The target was a TIGR02265 family protein from Archangiaceae, with the sequence: MFLNGMLKSIRALAGDAVAKQCLEASGHEQLVDAFNYPATLQLQFLSIAMPALLARCASHDQAMRKLGRDAVMDFLGTTAGRMLLTLSGKDPKRLVESLPSARKASVNFGTQVIEWIGPKQGRVIFKREFMPHAYYAGMVEMLLELGGATMVGVRSRQTGRVDSEVIFTWD

The starting antibody Fv, numbered sequentially along each chain, was: VH: QVQLVQSGAEVKKPGASVKVSCKAFGYTFTGYYIHWVRQAPGQGLEWVGWISPGSGKTNYAQKFQGRVTMTRDTSISTAYMELSRLRSDDTAVYYCARSPMRSFSGGSFDYWGQGTMVTVSS VL: DIQMTQSPSSVSASVGDRVTIACRASQSIFDLLNWYQQRPGKAPQLLIYAASNLESGVPSRFSGSGSGTDFTLTINSLQPEDFATYYCQQGYSLPLTFGGGTKLEIK

Structure prediction before any mutation:
Amino acid sequence: MFLNGMLKSIRALAGDAVAKQCLEASGHEQLVDAFNYPATLQLQFLSIAMPALLARCASHDQAMRKLGRDAVMDFLGTTAGRMLLTLSGKDPKRLVESLPSARKASVNFGTQVIEWIGPKQGRVIFKREFMPHAYYAGMVEMLLELGGATMVGVRSRQTGRVDSEVIFTWD
Amino acid sequence: QVQLVQSGAEVKKPGASVKVSCKAFGYTFTGYYIHWVRQAPGQGLEWVGWISPGSGKTNYAQKFQGRVTMTRDTSISTAYMELSRLRSDDTAVYYCARSPMRSFSGGSFDYWGQGTMVTVSS
Amino acid sequence: DIQMTQSPSSVSASVGDRVTIACRASQSIFDLLNWYQQRPGKAPQLLIYAASNLESGVPSRFSGSGSGTDFTLTINSLQPEDFATYYCQQGYSLPLTFGGGTKLEIK
């Protein structure tokens, strides 16, 4: 489950005490990977962890980008994620194109549409995705890197309250 | 030296189809998207679509959806654009162009064919 | 679709002049704006990509700037060979779209 990965990342970046606060505030003694939890828990974790994350990161965008990168790494540590990586090989295009399927396996909300501008440039349009835009930039960046891409560039912006876009390129 | 060489001018009647070719030289054909851009006489530039020569995948501007087909033959490094049900406002020079692989330049066109004039007249 | 608006539509200038051409996108395109030169009867040629990066072989008198929605092409010390039409083009989203062009006429 995606939320357990997020909790692990908060622990690594902001410490055990902050991660414990997030779990306690959720109303659960533990998070079960097979369960679907409300999207609002993701935002609650962020709200609780943000002061500590900002103390350890250069900016809000840097903190969100790190969380997004970690979310990809946590998913690829699961059985489903390892299978996806094996089937995609070291191919940046295949890994980015797997994003909608990987998100559907991890969460029950949102859509992700990929628009290719060229063989090594595109954009991902995130709808009904509730994290700040830099989180999704981190996800795309990490997927490209895991696919073997070098000189990865990402740019992102909020296009609506629950909508983001990420422009990506590599060499 | 990178070069794109297009087929010669065509004169067609309304309702006909035209197929323009674009042969690539001096680079790995399957590694770069080929775009098609047209220019009516005395007018600006209009994007028609792209083809990935490696996969054969295409993307067409909505205006041309249902009338344009882009294909390629990788054995001769050649891309094709076919436009059907021609009408007089399809009269234009049709260019093929390559997008580069440099970071953040993939939406640009670094090499262009010489253009193919397609005239649609009754 | 992203609309690209160029101004002016034409300009007359003398050799040695500094010429500035503007391009505006109907929404933010980051810095993913390209400039082309088209000489009469010829295909367009890439001058500048990603707002400010000069394509190889293009003279240093050409420069570009801008981000978001507002972009500028500048030609310093205009030369006779710079007589052409100039187009901006957004490389941000499909369909890729061009400005209407600016015809540069040498006095």

All structures and effects on binding described here were computed rather than measured.

The first variant carried heavy-chain F104Y, in CDR-H3, where Phe104 lay against target Gly153, Arg155, Ile167 and Thr169 and hydrogen-bonded to Thr169 through its backbone. For this binder, the change was predicted to hinder binding. The tyrosine could not be placed reliably, but its added hydroxyl may have been costly to bury against a largely nonpolar patch.

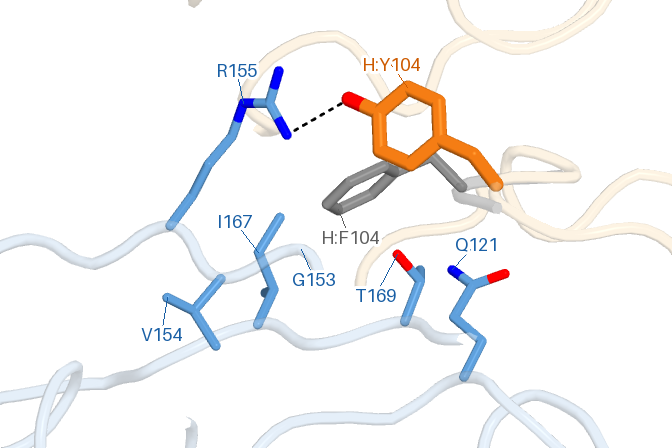
Heavy-chain F104Y, with the old side chain in gray, the new one in orange and target residues, including Gly153, Arg155, Ile167 and Thr169, in blue. Dashes in these pictures mark polar contacts in a single prediction; the text goes by what most predictions agree on, which may be fewer bonds.

Light-chain L94H and L96Y were tried together in CDR-L3. Leu94 rested on target Glu115 and Ile117, with a backbone hydrogen bond to Glu115, while Leu96 only grazed Ile117. Versus the starting design, this variant was modelled as the weaker binder. Its contacts were uncertain, though bulkier, more polar rings plausibly suited the surroundings of target Ile117 less well.

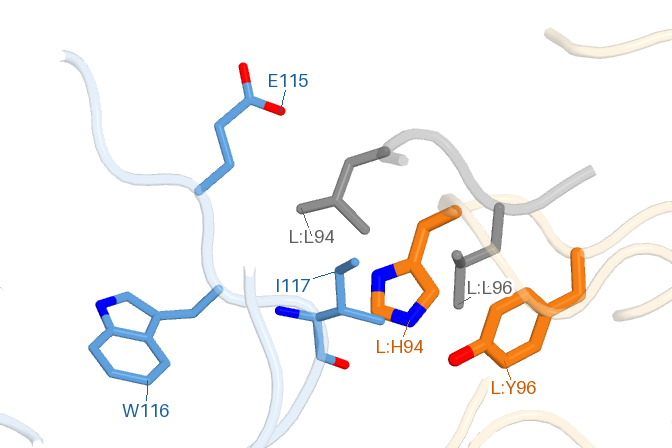
Light-chain L94H and L96Y beside target Glu115, Trp116 and Ile117.

Light-chain L32Q replaced a CDR-L1 leucine in marginal contact with target Gln121 and Ile167. It left the antibody a weaker binder in the prediction. No dependable pose emerged; an amide beside the target isoleucine may have had to shed water without gaining a hydrogen-bond partner.

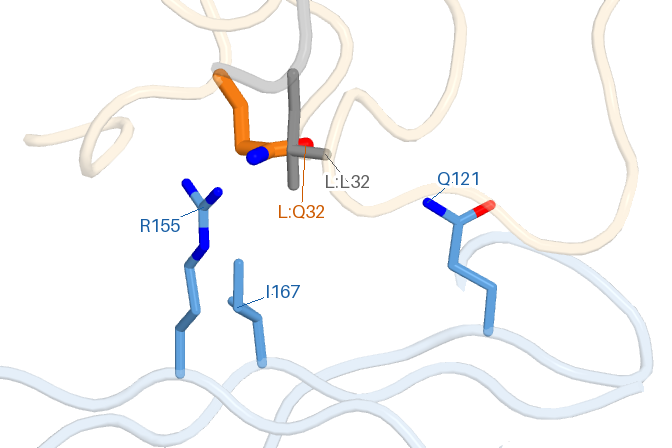
Light-chain L32Q near target Gln121, Arg155 and Ile167.

Heavy-chain S52D altered a CDR-H2 serine that had no consistent contact with the target. In this binder, the change greatly boosted predicted binding, and it was carried forward. Asp52 just reached target Lys93. Attraction between opposite charges, which needs no close packing, may have contributed, although so slight a contact did not fully explain so large a gain.

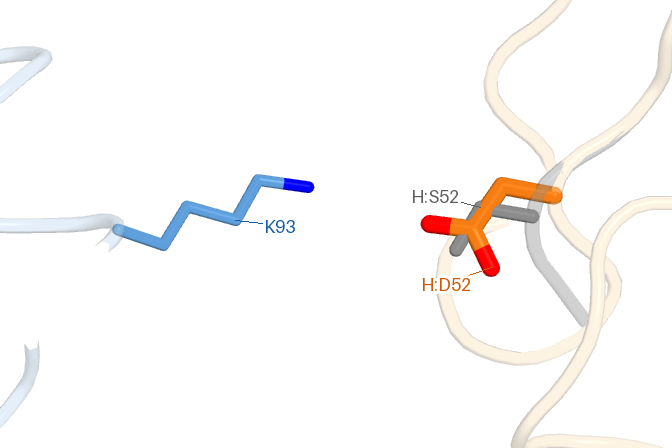
Heavy-chain S52D with target Lys93.

Light-chain F30I exchanged a CDR-L1 ring that covered target Arg155, Ser156, Arg157 and Ile167 for a smaller, branched hydrocarbon. The change increased computed affinity for the target and joined S52D in the best design so far. Ile30 gave up target Ile167 but kept the other contacts. Light-chain Ser28 now met target Arg157 through both packing and a backbone hydrogen bond, and heavy-chain Phe104 reached target Val154. The smaller side chain perhaps let the loops settle closer while still covering the nonpolar stems of the arginines.

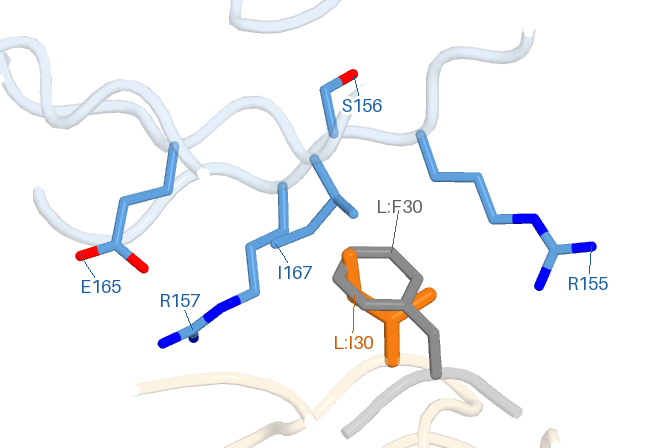
Light-chain F30I among target Arg155, Ser156, Arg157 and Ile167.

Heavy-chain G31F and F104V came as a pair. Gly31, in CDR-H1, brushed target Pro119, whereas Phe104 spanned target Gly153, Val154, Arg155, Ile167 and Thr169. The pair was predicted to hinder binding severely, and neither new residue could be located with confidence. Valine was probably too small to cover the ring's patch, though the new bulk at position 31 could also have been responsible.

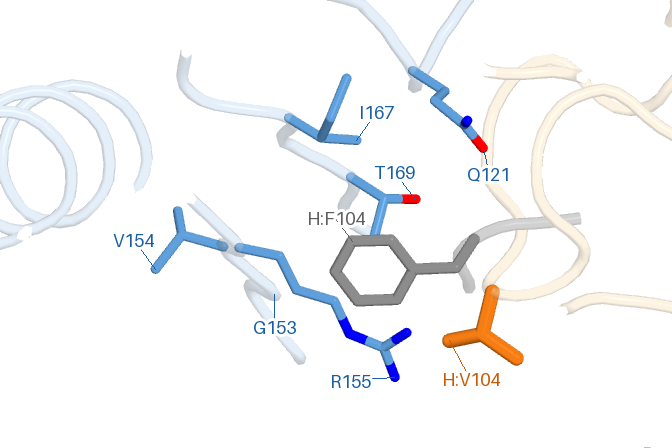
Heavy-chain F104V, superimposed on the earlier design's pose, with target Gly153, Val154, Arg155, Ile167 and Thr169.

Another variant combined heavy-chain G106S with light-chain I30T. The backbone of Gly106, in CDR-H3, hydrogen-bonded to target Gln121, and Ile30 lay along target Arg155, Ser156 and Arg157. Versus the best design so far, this was expected to be much the weaker binder. Ser106 kept the hydrogen bond and added packing against target Ile117 and Gln121, but Thr30 only skimmed target Arg155, Arg157 and Ile167, and light-chain Tyr92 lost its packing against Arg157. Poorer nonpolar cover of the arginines was a likely cause, although neither change was tested alone.

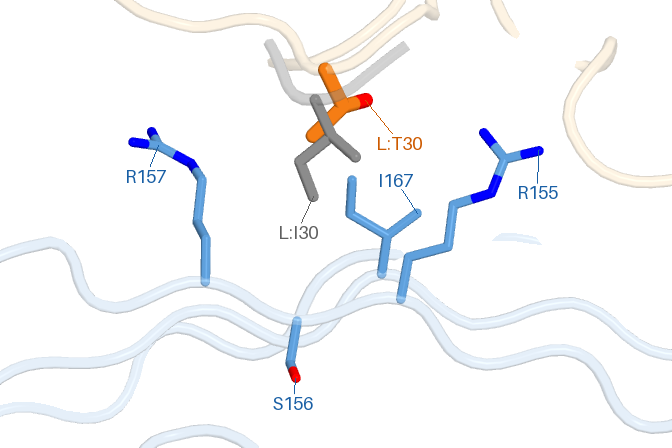
Light-chain I30T beside target Arg155, Ser156, Arg157 and Ile167.

Heavy-chain F104D put a short acid in place of the ring that lay across target Gly153, Val154, Arg155, Ile167 and Thr169. It left a far weaker predicted binder, with no trustworthy pose. Any attraction to target Arg155 presumably failed to repay the lost packing and the cost of stripping water from a carboxylate.

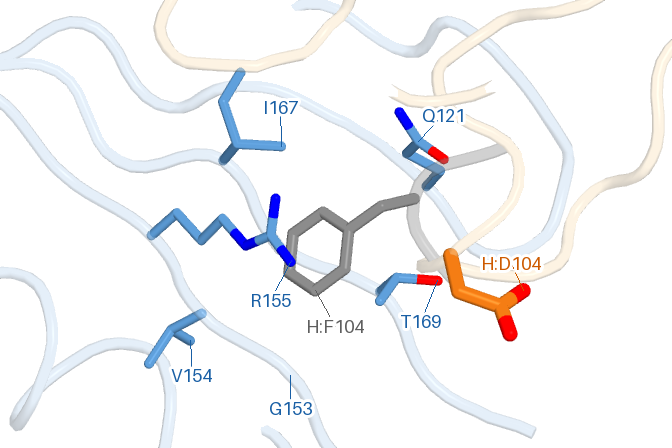
Heavy-chain F104D, superimposed on the earlier design's pose, with target Val154, Arg155, Ile167 and Thr169.

Heavy-chain F104Y was then tried at the same patch, this time with heavy-chain Asp52 and light-chain Ile30 present. In this binder, it sharply reduced modelled binding. The new contacts again remained unresolved. Since tyrosine retains the ring, the result suggested that the site needed a nonpolar side chain and that aromatic character alone was insufficient.

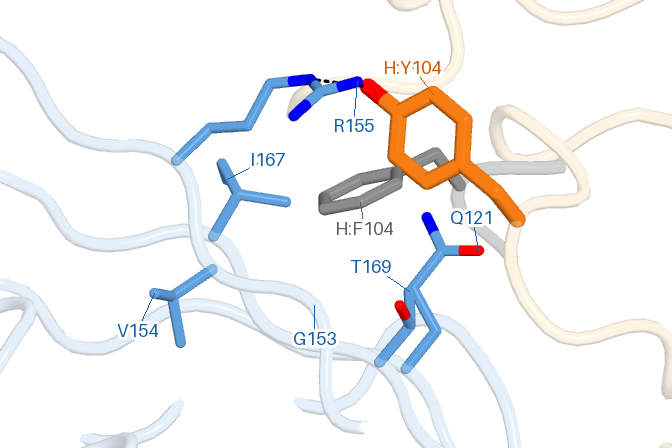
Heavy-chain F104Y with target Gly153, Val154, Arg155, Ile167 and Thr169.

Heavy-chain Y33W was paired with light-chain G91V. Tyr33, in CDR-H1, sat on target Ile117, Gly118 and Pro119, while Gly91, in CDR-L3, made glancing contact with target Ile117 and Gln121. Together the changes greatly decreased predicted affinity. Trp33 extended its packing to target Trp116, Val91 gained nothing, and heavy-chain Ser103 formed a hydrogen bond to target Asp171. However, hydrogen bonds were lost from heavy-chain Trp50 to the backbone of target Trp116, and from light-chain Gln27 and Ser28 to target Arg157. Extra bulk at either position may have shifted the antibody on its site.

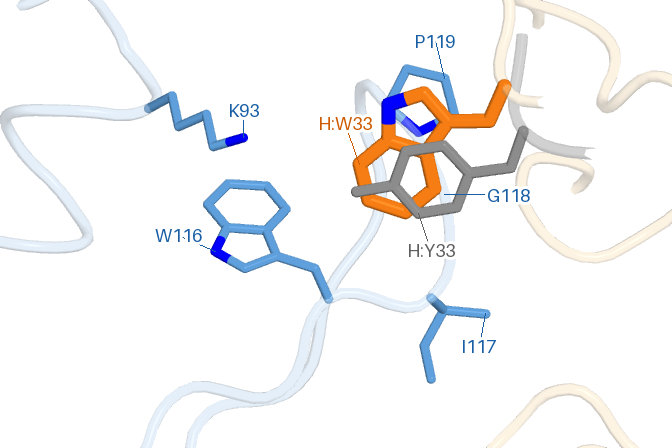
Heavy-chain Y33W near target Trp116, Ile117, Gly118 and Pro119.

Heavy-chain G31D and S103G altered lightly engaged residues: Gly31 at the edge of target Pro119, and Ser103, in CDR-H3, just within reach of target Met151, Thr169 and Asp171. The pair was predicted to help binding, and both changes were kept. Asp31 still only grazed Pro119, but the Gly103 backbone hydrogen-bonded to Thr169, and heavy-chain Phe104 gained contact with target Phe168. Backbone hydrogen bonds from heavy-chain Ser105 to target Gln121 and from light-chain Ser28 to target Arg157 disappeared. Glycine's flexibility may have seated the loop better, although its share of the gain could not be separated from the aspartate's.

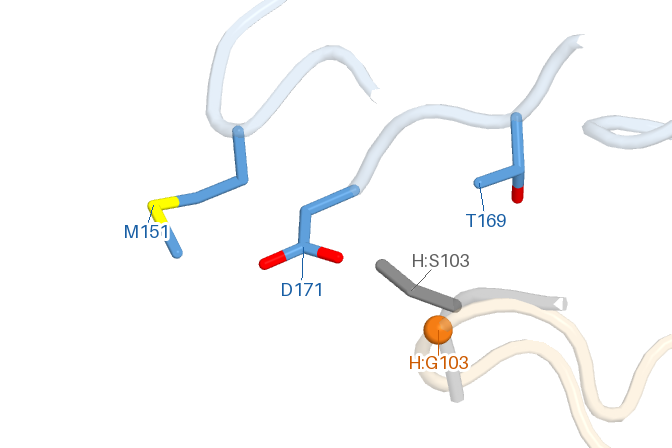
Heavy-chain S103G with target Met151, Thr169 and Asp171.

Light-chain L94K introduced a positive charge where leucine had rested on target Glu115 and Ile117. Versus the best design so far, the variant was computed to be a much weaker binder. Its geometry was uncertain, but nonpolar contact with Ile117 seemed to matter more than a possible salt bridge to Glu115.

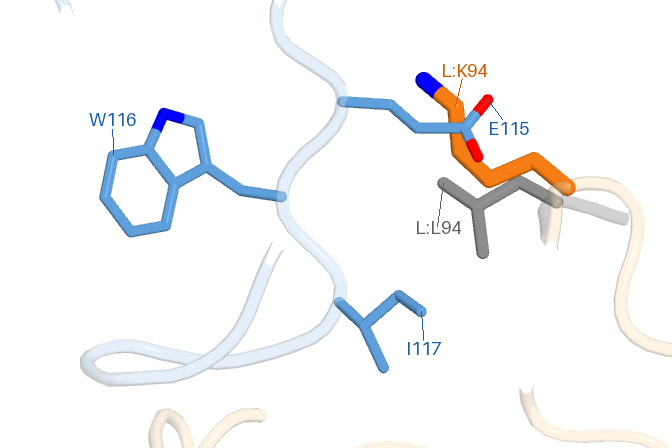
Light-chain L94K, superimposed on the earlier design's pose, with target Glu115, Trp116 and Ile117.

Light-chain L32K replaced a leucine that by now pressed against target Ile167. The change left the antibody a far weaker binder in the model, without a reliable pose. Like glutamine before it, lysine probably suited this nonpolar contact poorly, and repulsion from target Arg155 may have added to the cost.

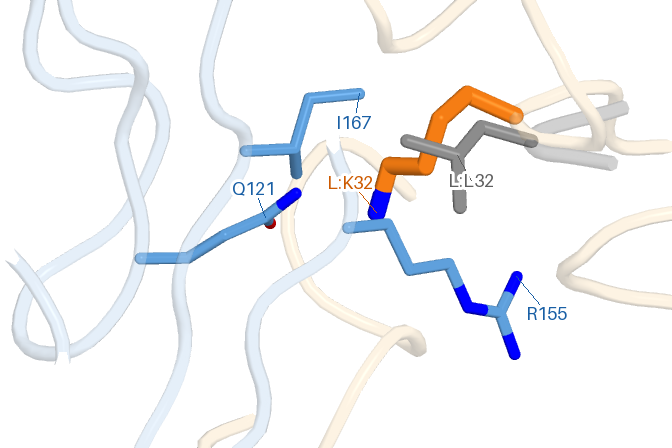
Light-chain L32K near target Gln121, Arg155 and Ile167.

Heavy-chain R102K preserved the charge of a CDR-H3 residue that had no persistent contact with the target. In this binder, it strongly reduced predicted binding. The lysine could not be placed with confidence, and the contacts did not explain the result; the arginine may have supported the shape of its loop.

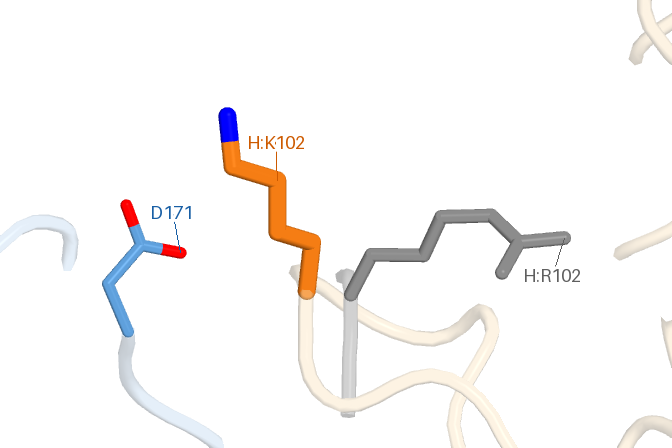
Heavy-chain R102K with target Asp171.

Heavy-chain Y33A was combined with light-chain L94I, removing the ring over target Ile117, Gly118 and Pro119 and reshaping the side chain against target Glu115 and Ile117. The changes did not appreciably alter computed affinity and were not carried forward. Ile94 preserved the leucine's contacts, while Ala33 retained only Pro119. Heavy-chain Trp50 gained packing against target Ile117 and Gly118 and a hydrogen bond to the Ile117 backbone. This perhaps offset both the missing ring and losses in the light chain, where Gln27 lost its hydrogen bond to target Arg157, Ser28 its packing there, and Ile30 its packing against target Arg155.

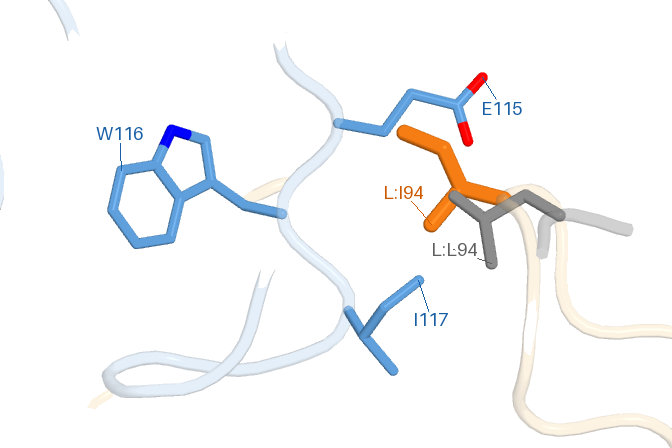
Light-chain L94I beside target Glu115, Trp116 and Ile117.

The best design overall carried heavy-chain G31D, S52D and S103G with light-chain F30I. It was predicted to bind far better than the starting design, through an interface modelled with moderate confidence. Its sequence was: VH: QVQLVQSGAEVKKPGASVKVSCKAFGYTFTDYYIHWVRQAPGQGLEWVGWIDPGSGKTNYAQKFQGRVTMTRDTSISTAYMELSRLRSDDTAVYYCARSPMRGFSGGSFDYWGQGTMVTVSS VL: DIQMTQSPSSVSASVGDRVTIACRASQSIIDLLNWYQQRPGKAPQLLIYAASNLESGVPSRFSGSGSGTDFTLTINSLQPEDFATYYCQQGYSLPLTFGGGTKLEIK

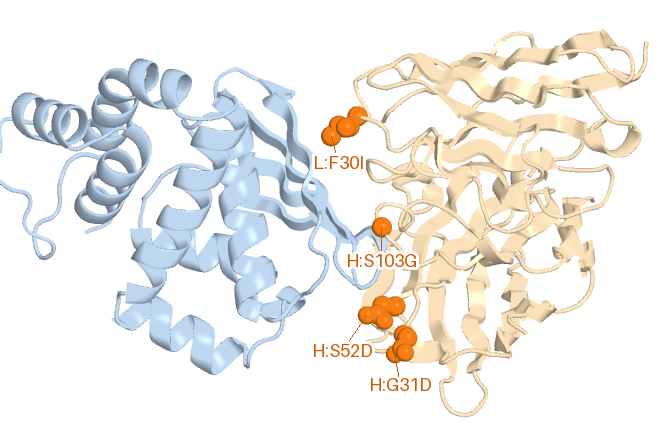
The whole final complex, with the target in pale blue, the binder in pale orange and the side chains that differ from the start as orange spheres.

Against this target, the predictions favored well-fitted nonpolar side chains surrounded by polar contacts. Heavy-chain position 104 called for phenylalanine over the patch around target Ile167. The light chain did best with aliphatic residues: isoleucine at 30 along target Arg155 to Arg157, leucine at 32 against target Ile167, and leucine, or possibly isoleucine, at 94 against target Ile117. Light-chain Asp31 formed a salt bridge with target Arg155, and light-chain Tyr92 hydrogen-bonded to target Arg157 and Glu165, though neither was varied. Heavy-chain Tyr33, Trp50 and Met101 covered target Trp116 to Lys120, where the Tyr33 ring appeared dispensable in one paired variant.

The predictions also favored aspartate at heavy-chain 52, near target Lys93, and heavy-chain Asp31 and Gly103 taken together. They disfavored polar or charged replacements at heavy-chain 104 and light-chain 32 and 94, and lysine in place of heavy-chain Arg102. On the less certain evidence of paired changes, they argued against a polar residue at light-chain 30 and against added bulk at heavy-chain 33 and 106 or light-chain 91.